Target, the His-Xaa-Ser system protein HxsD from Bacteroidota: MKDIIKLNNELHFSLNEEIYSEDVVYKCFYWYGADFNIDINKIDSMFLINITSKLDSINHNELLVKIKQDLIDFKLRDIVTKETKNIRELLIAKAFAHFESDDNPLTEISDPIGFDPTNF

Starting nanobody, numbered sequentially along the chain: QVQLVESGGGLVQAGGSLRLSCAASGFTGDVWRMEWYRQAPGKEREGVASIYIIGHGTRYADSVKGRFTISRDNAKNTVYLQMNSLKPEDTAVYYCNVEELIGKYDSVEYWGQGTQVTVSA

In silico complex, binder last:
Amino acid sequence: MKDIIKLNNELHFSLNEEIYSEDVVYKCFYWYGADFNIDINKIDSMFLINITSKLDSINHNELLVKIKQDLIDFKLRDIVTKETKNIRELLIAKAFAHFESDDNPLTEISDPIGFDPTNF
Amino acid sequence: QVQLVESGGGLVQAGGSLRLSCAASGFTGDVWRMEWYRQAPGKEREGVASIYIIGHGTRYADSVKGRFTISRDNAKNTVYLQMNSLKPEDTAVYYCNVEELIGKYDSVEYWGQGTQVTVSA
Repeated sequence: MKDIIKLNNELHFSLNEEIYSEDVVYKCFYWYGADFNIDINKIDSMFLINITSKLDSINHNELLVKIKQDLIDFKLRDIVTKETKNIRELLIAKAFAHFESDDNPLTEISDPIGFDPTNF
Repeated sequence: QVQLVESGGGLVQAGGSLRLSCAASGFTGDVWRMEWYRQAPGKEREGVASIYIIGHGTRYADSVKGRFTISRDNAKNTVYLQMNSLKPEDTAVYYCNVEELIGKYDSVEYWGQGTQVTVSA
């Protein structure tokens, strides 16, 4: 988080796309829309975030602490989601290669594709 | 039940225009991202354009920048793709993709059935 500008009811800063993906940024700030007007622009690899409170003023430091924590949380969840998707795709490919009879699919994991029962 | 209905495809001559629509219904959560993808015969599906519900966020594939415009109508839960200056290489099945928030962090992706766009020389 760089280039922090604090004004009366406004907060402005930039985020590096190499640290915070586009999905992380937009998904994170979606939840701020009830109390804030959010404007997000992208120049090269940098997101320019402009936050305006719908109220007369904001506590900039409290808001920054919350934003920093939320960005970490959304990034962690994004990493886990992508890692889980890759594992699901590998398990689907493995099941395809082994070809089982038309038995009942396993439902013990969140994956909708059935696998060899001995692996779950 | 969630449903996505694409429309607006068809046959058009090179240099022409089409407007695709994707009407989305049956969501209980907010649709935070809407996208268009396309797939030409024998090729992999590729992203065309994306629009986010906040921050005026739009994104385009390099091959369509300046020719295509994505927009959304939140009241109708509909996403549009205005396609101008069409080229034969834009010939493909165009798919609507939407992502619904189902919790603070989690979301579910839905695909439409696709609409054919054919651009003749």

Every structure and outcome here comes from a prediction model, and no binding has been measured.

## Trial 1: Position 105

What does the replacement Y105R do in the binder's CDR3? The design ranks worse. Tyr105 rests against target Asp73, Phe74 and Arg77, and its backbone hydrogen-bonds to Lys27. Arginine only grazes Arg77, the pose shifts, and binder Asp106 loses its salt bridge to that residue. Trading a ring for a positive charge beside Arg77 probably spoils the fit.

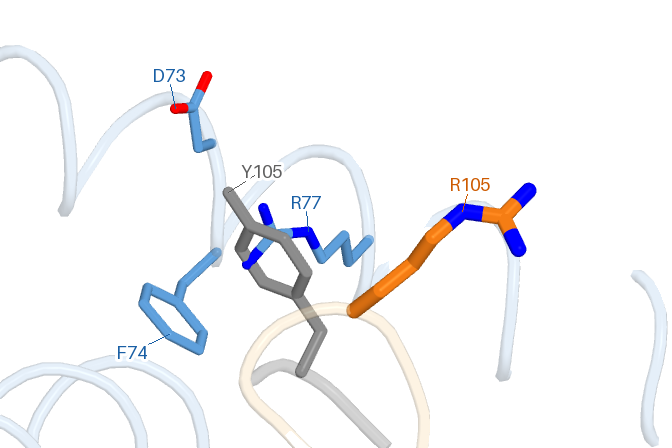
Y105R beside target Asp73, Phe74 and Arg77, with the old side chain gray, the new one orange and target residues blue. In every panel, a dashed line is a polar contact in that particular model; a bond that most other predictions lack is treated as absent in the text.

## Trial 2: Position 101

How does L101M, also in CDR3, fare? The modelled interface improves, and this becomes the current lead. Like leucine, methionine lies against target Lys27, Tyr30 and Trp31. Binder Ile54 gains contact with target Ile38, while binder Glu99 loses its salt bridge to Lys27. The flexible methionine may settle more easily against the two aromatic rings.

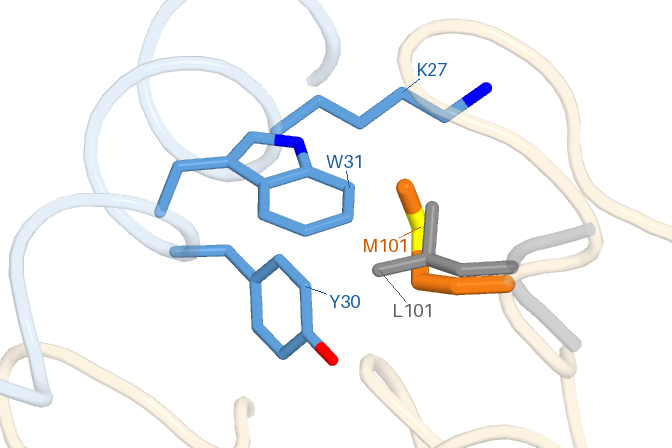
L101M with target Lys27, Tyr30 and Trp31.

## Trial 3: Position 105

What happens with the larger ring of Y105W? The modelled interaction gets weaker. Tryptophan still meets target Asp73, Phe74 and Arg77, but the backbone hydrogen bond to Lys27 disappears. The extra bulk may sit less comfortably here.

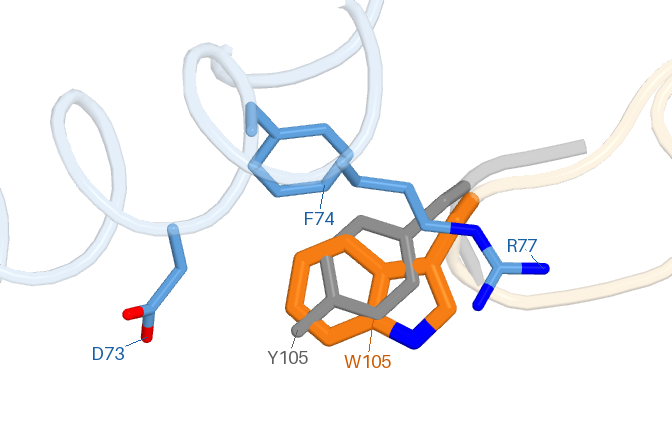
Y105W with target Asp73, Phe74 and Arg77.

## Trial 4: Positions 54, 101, 104 and 105

What comes of combining I54L in CDR2 with M101L, K104T and Y105F? The design ranks far worse. Leu54 trades target Tyr30 for Tyr26, and Thr104 gives up lysine's packing against target Trp31 and Phe74. Leu101 and Phe105 keep their predecessors' contacts. The pose moves, breaking the backbone hydrogen bond between binder Gly55 and target Ile40. No single replacement can be blamed.

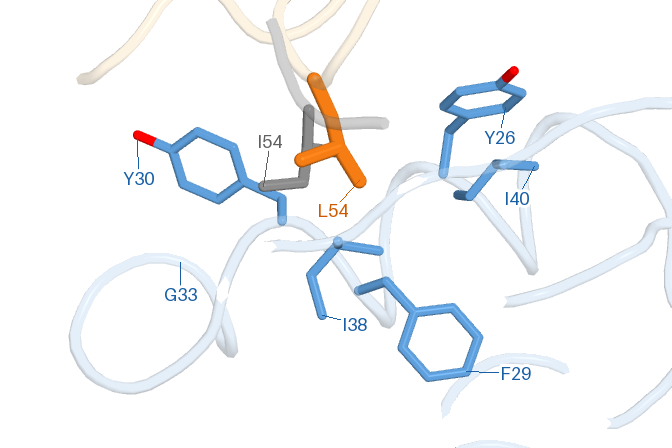
I54L among target Tyr26, Phe29, Tyr30, Ile38 and Ile40.

## Trial 5: Position 52

What is the effect of Y52L in CDR2? The modelled interface deteriorates sharply. Tyr52 hydrogen-bonds to target Glu22 and packs against both it and Tyr26, whereas leucine reaches only Tyr26. The bond from binder Gly55 to target Ile40 goes too, suggesting that tyrosine's long, hydroxyl-tipped ring helps seat the loop.

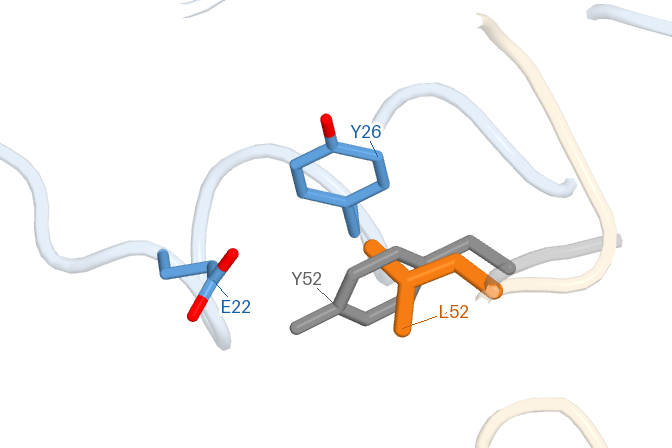
Y52L with target Glu22 and Tyr26.

## Trial 6: Position 101

How does the target respond to M101E? The variant ranks far worse, and the model cannot place it reliably. Methionine's contacts with target Lys27, Tyr30 and Trp31 point to a largely nonpolar seat, where burying a carboxylate is probably costly despite the nearby lysine.

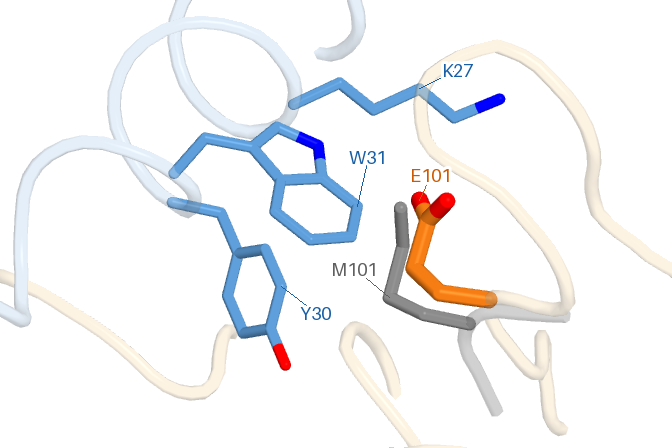
M101E with target Lys27, Tyr30 and Trp31.

## Trial 7: Positions 52, 103, 104 and 107

What follows from Y52V, G103W, K104Q and S107E together? The modelled interaction gets much weaker, with no dependable pose. In the current lead, Tyr52 bonds to target Glu22, Gly103 skims Trp31, Lys104 meets Trp31 and Phe74, and Ser107 bonds to Lys27. Shortening residue 52 echoes trial 5, but any of the four could contribute.

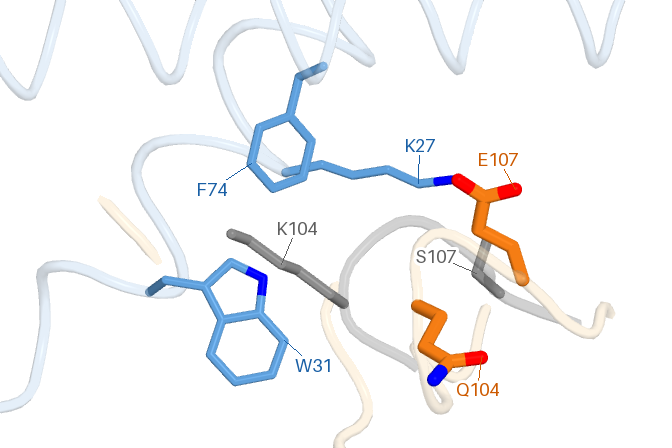
K104Q and S107E, laid onto the earlier design's pose, with target Lys27, Trp31 and Phe74.

## Trial 8: Positions 53 and 101

Where does I53F in CDR2, paired with M101L, leave the design? It ranks better and becomes the current lead. Leu101 keeps methionine's partners, while Phe53 touches target Tyr30 less than isoleucine does. Binder Trp32 now packs against Tyr30, and binder Lys104 forms a salt bridge with target Asp70. Only I53F separates this design from the start, so that gain belongs to phenylalanine, perhaps acting indirectly through loop shape.

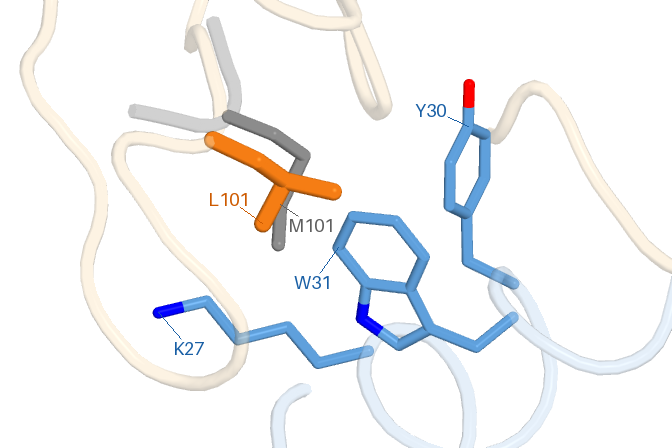
M101L with target Lys27, Tyr30 and Trp31.

## Trial 9: Positions 52, 53, 99 and 101

How do Y52F, F53M, E99Y and L101P fare as a set? The modelled interface deteriorates greatly. Phe52 keeps its packing on target Glu22 and Tyr26, and Met53 meets Tyr30, but Tyr99 finds no lasting partner and Pro101 loses Lys27. The pose shifts, and binder Ser107 stops bonding to Lys27. Proline may distort CDR3, though its effect is not isolated.

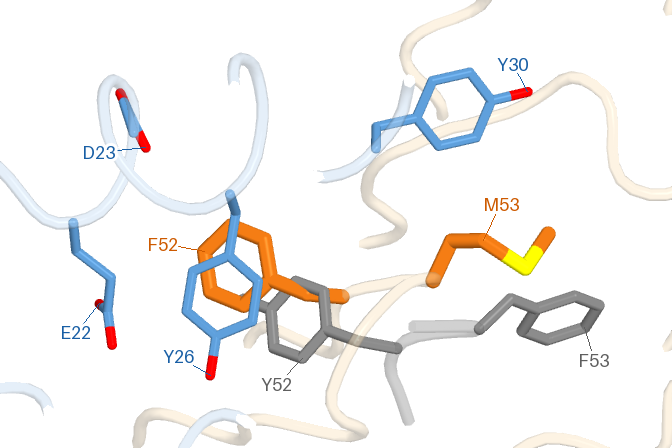
Y52F and F53M with target Glu22, Asp23, Tyr26 and Tyr30.

## Trial 10: Positions 30, 52, 54 and 99

What do D30Q in CDR1, Y52R, I54W and E99D do together? The design ranks far worse. Arg52 adds salt bridges to target Glu22 and Asp23, Trp54 extends its packing to Ile40, and Asp99, like glutamate, hardly reaches Lys27. Meanwhile, binder Gln30 lacks aspartate's hydrogen bond to target Tyr30, and binder Trp32 loses that ring. New contacts do not guarantee a better fit, and the cause remains unresolved.

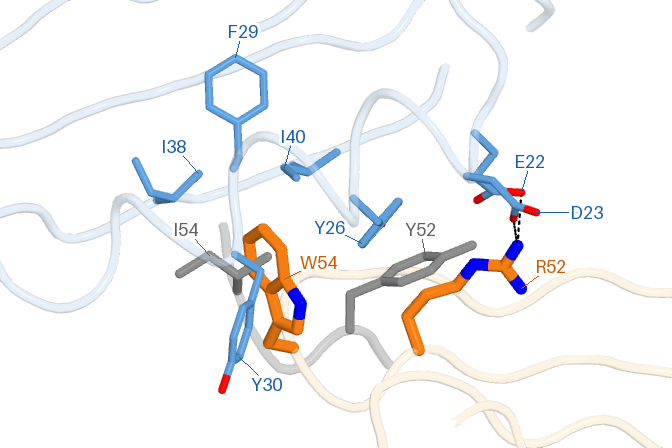
I54W and Y52R with target Glu22, Asp23, Tyr26, Phe29, Tyr30 and Ile40.

## Trial 11: Position 54

What changes with I54V? The modelled interaction gets weaker. Valine touches the same target residues as isoleucine: Tyr26, Phe29, Tyr30 and Ile38. With one carbon fewer, it presumably fills this hydrophobic pocket less completely.

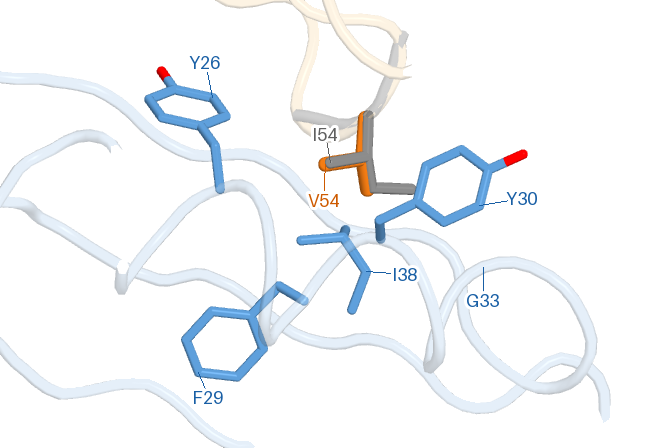
I54V among target Tyr26, Phe29, Tyr30 and Ile38.

## Trial 12: Position 104

Does K104R make a difference? The ranking stays about the same. Arginine preserves the backbone hydrogen bond to target Trp31, the salt bridge to Asp70 and the packing on Phe74, while coming near the like-charged Lys66. Either long, positive side chain seems acceptable.

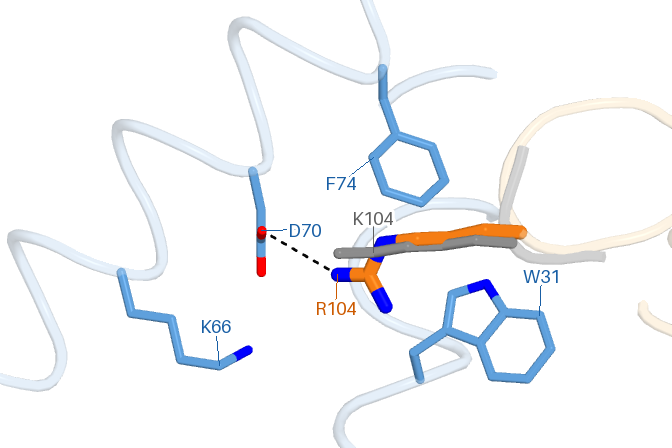
K104R with target Trp31, Lys66, Asp70 and Phe74.

## Trial 13: Positions 30 and 54

What happens when D30K accompanies I54V? The modelled interface deteriorates. Binder Lys30 exchanges aspartate's hydrogen bond to target Tyr30 for added packing on Trp31. Val54 keeps its neighbours, but binder Gly55 and His56 lose their hydrogen bonds to target Ile40 and Asp39. Given trial 11, valine is the likelier cause.

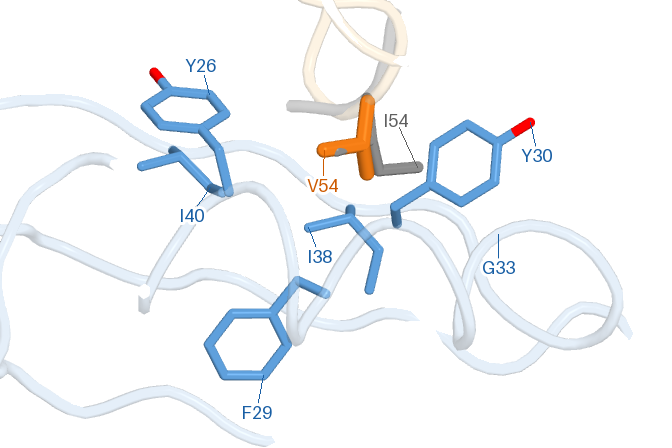
I54V with target Tyr26, Phe29, Tyr30, Ile38 and Ile40.

## Trial 14: Positions 54 and 55

How does CDR2 take I54S with G55K? The modelled interaction becomes far weaker. Ser54 swaps isoleucine's hydrophobic packing for hydrogen bonds to target Tyr26 and the Ile40 backbone. Lys55 loses glycine's backbone bond to Ile40 and only brushes Asp39. Both an emptied pocket and a less flexible backbone could be responsible.

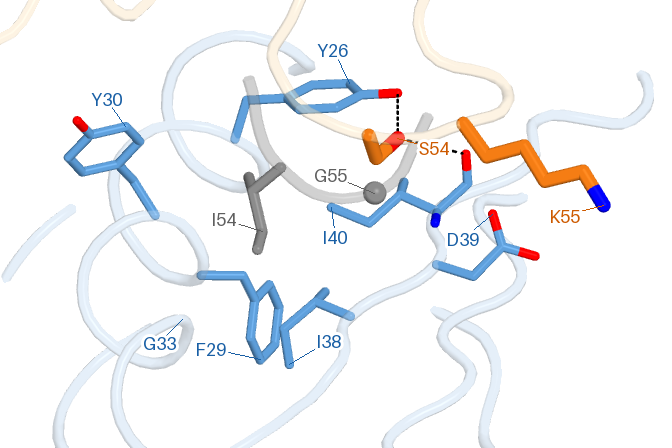
I54S and G55K with target Tyr26, Phe29, Tyr30, Ile38, Asp39 and Ile40.

## Trial 15: Position 30

What does D30K do alone? The modelled interface is essentially unchanged in quality. Lysine drops the hydrogen bond to target Tyr30 but lies against both Tyr30 and Trp31, apparently an even trade. This supports blaming valine in trial 13.

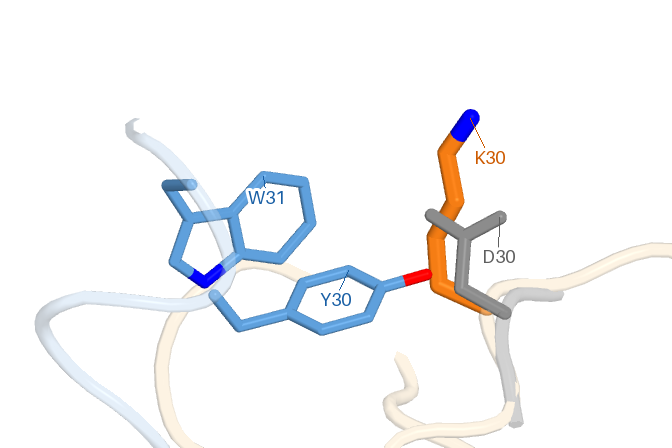
D30K with target Tyr30 and Trp31.

## Trial 16: Positions 30, 50, 101 and 104

What results from D30K, S50T, L101M and K104R together? The modelled interaction gets stronger, and all four enter the current lead. Lys30 moves from target Tyr30 to Trp31, and Met101 retains leucine's partners. Arg104 keeps its links to target Trp31 and Asp70, but leaves Phe74 and nears Lys66. Binder Tyr105 loses its backbone bond to target Lys27. Thr50 in CDR2, like serine, makes no lasting target contact. Trial 2 makes methionine a plausible contributor, but the contacts do not explain the gain.

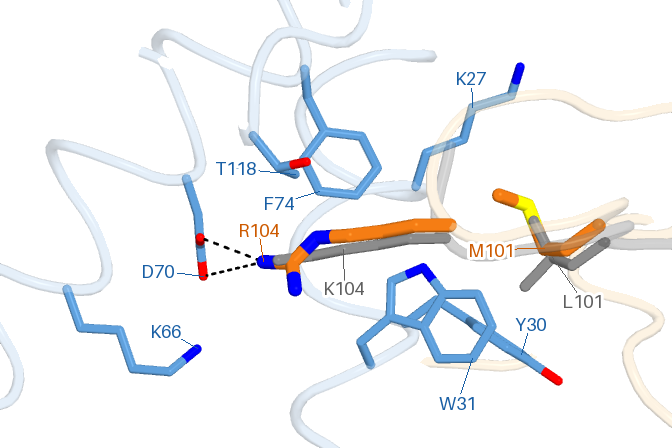
K104R and L101M with target Lys27, Tyr30, Trp31, Lys66, Asp70 and Phe74.

## Trial 17: Positions 52, 54, 101 and 105

How do Y52L, I54V, M101L and Y105S turn out? The design ranks far worse. Leu52 loses target Glu22, while Val54 and Leu101 keep their partners. Ser105 regains the backbone bond to target Lys27 but loses Asp73, and binder Gly55 lets go of target Ile40. Y52L and I54V each hurt alone, so they probably contribute here.

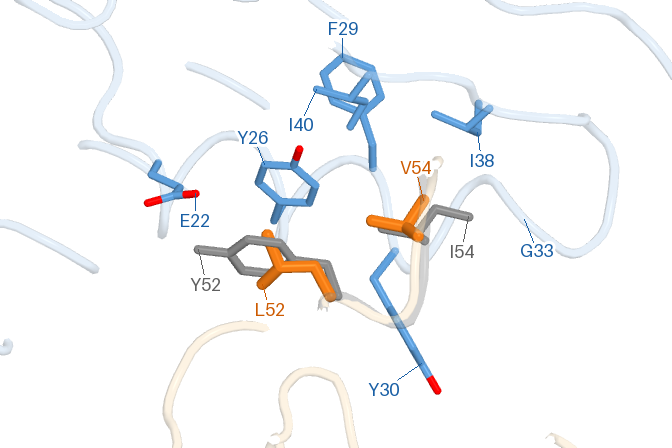
I54V and Y52L with target Glu22, Tyr26, Phe29, Tyr30, Ile38 and Ile40.

## The final design

The best design comes from trial 16 and carries D30K, S50T, I53F, L101M and K104R. It ranks far better than the start, and its interface is predicted with confidence.

Final sequence: QVQLVESGGGLVQAGGSLRLSCAASGFTGKVWRMEWYRQAPGKEREGVATIYFIGHGTRYADSVKGRFTISRDNAKNTVYLQMNSLKPEDTAVYYCNVEEMIGRYDSVEYWGQGTQVTVSA

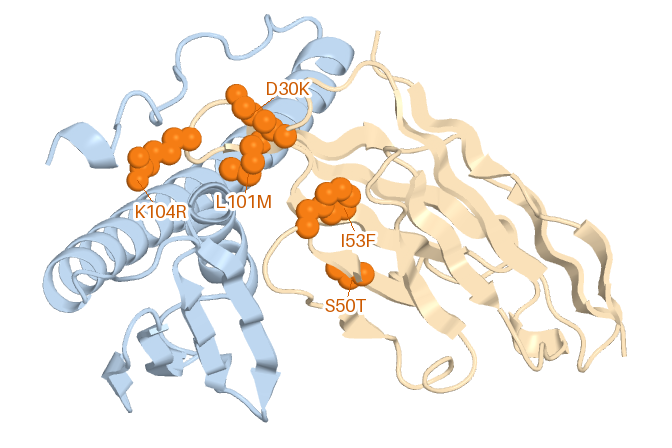
The final complex, with the target pale blue, the binder pale orange and side chains that differ from the start as orange spheres.

## What HxsD wants from a binder

The predictions favor nonpolar packing along the target helix bearing Tyr26, Lys27, Phe29, Tyr30 and Trp31. Binder Trp32 lies along it, Ile54 fills the pocket beside target Ile38, and position 101 suits methionine or leucine. Tyrosine is preferred at binder position 52, reaching target Glu22, and at 105, against Asp73, Phe74 and Arg77. Phenylalanine at binder position 53 helps despite little direct contact.

Polar contacts surround this core. Binder Gly55 pairs with the backbone of target Ile40, and position 104 takes lysine or arginine facing target Asp70. Binder Arg33, Arg59 and Asp106 form salt bridges with target Asp23, Glu22 and Arg77 respectively, though none is tested by replacement. Binder position 30 accepts aspartate or lysine.

The predictions disfavor a negative charge at binder position 101, leucine at 52, a smaller side chain at 54, and arginine or tryptophan at 105. They also warn against changes that pull binder Gly55 away from the target strand, since every variant that loses this bond ranks worse.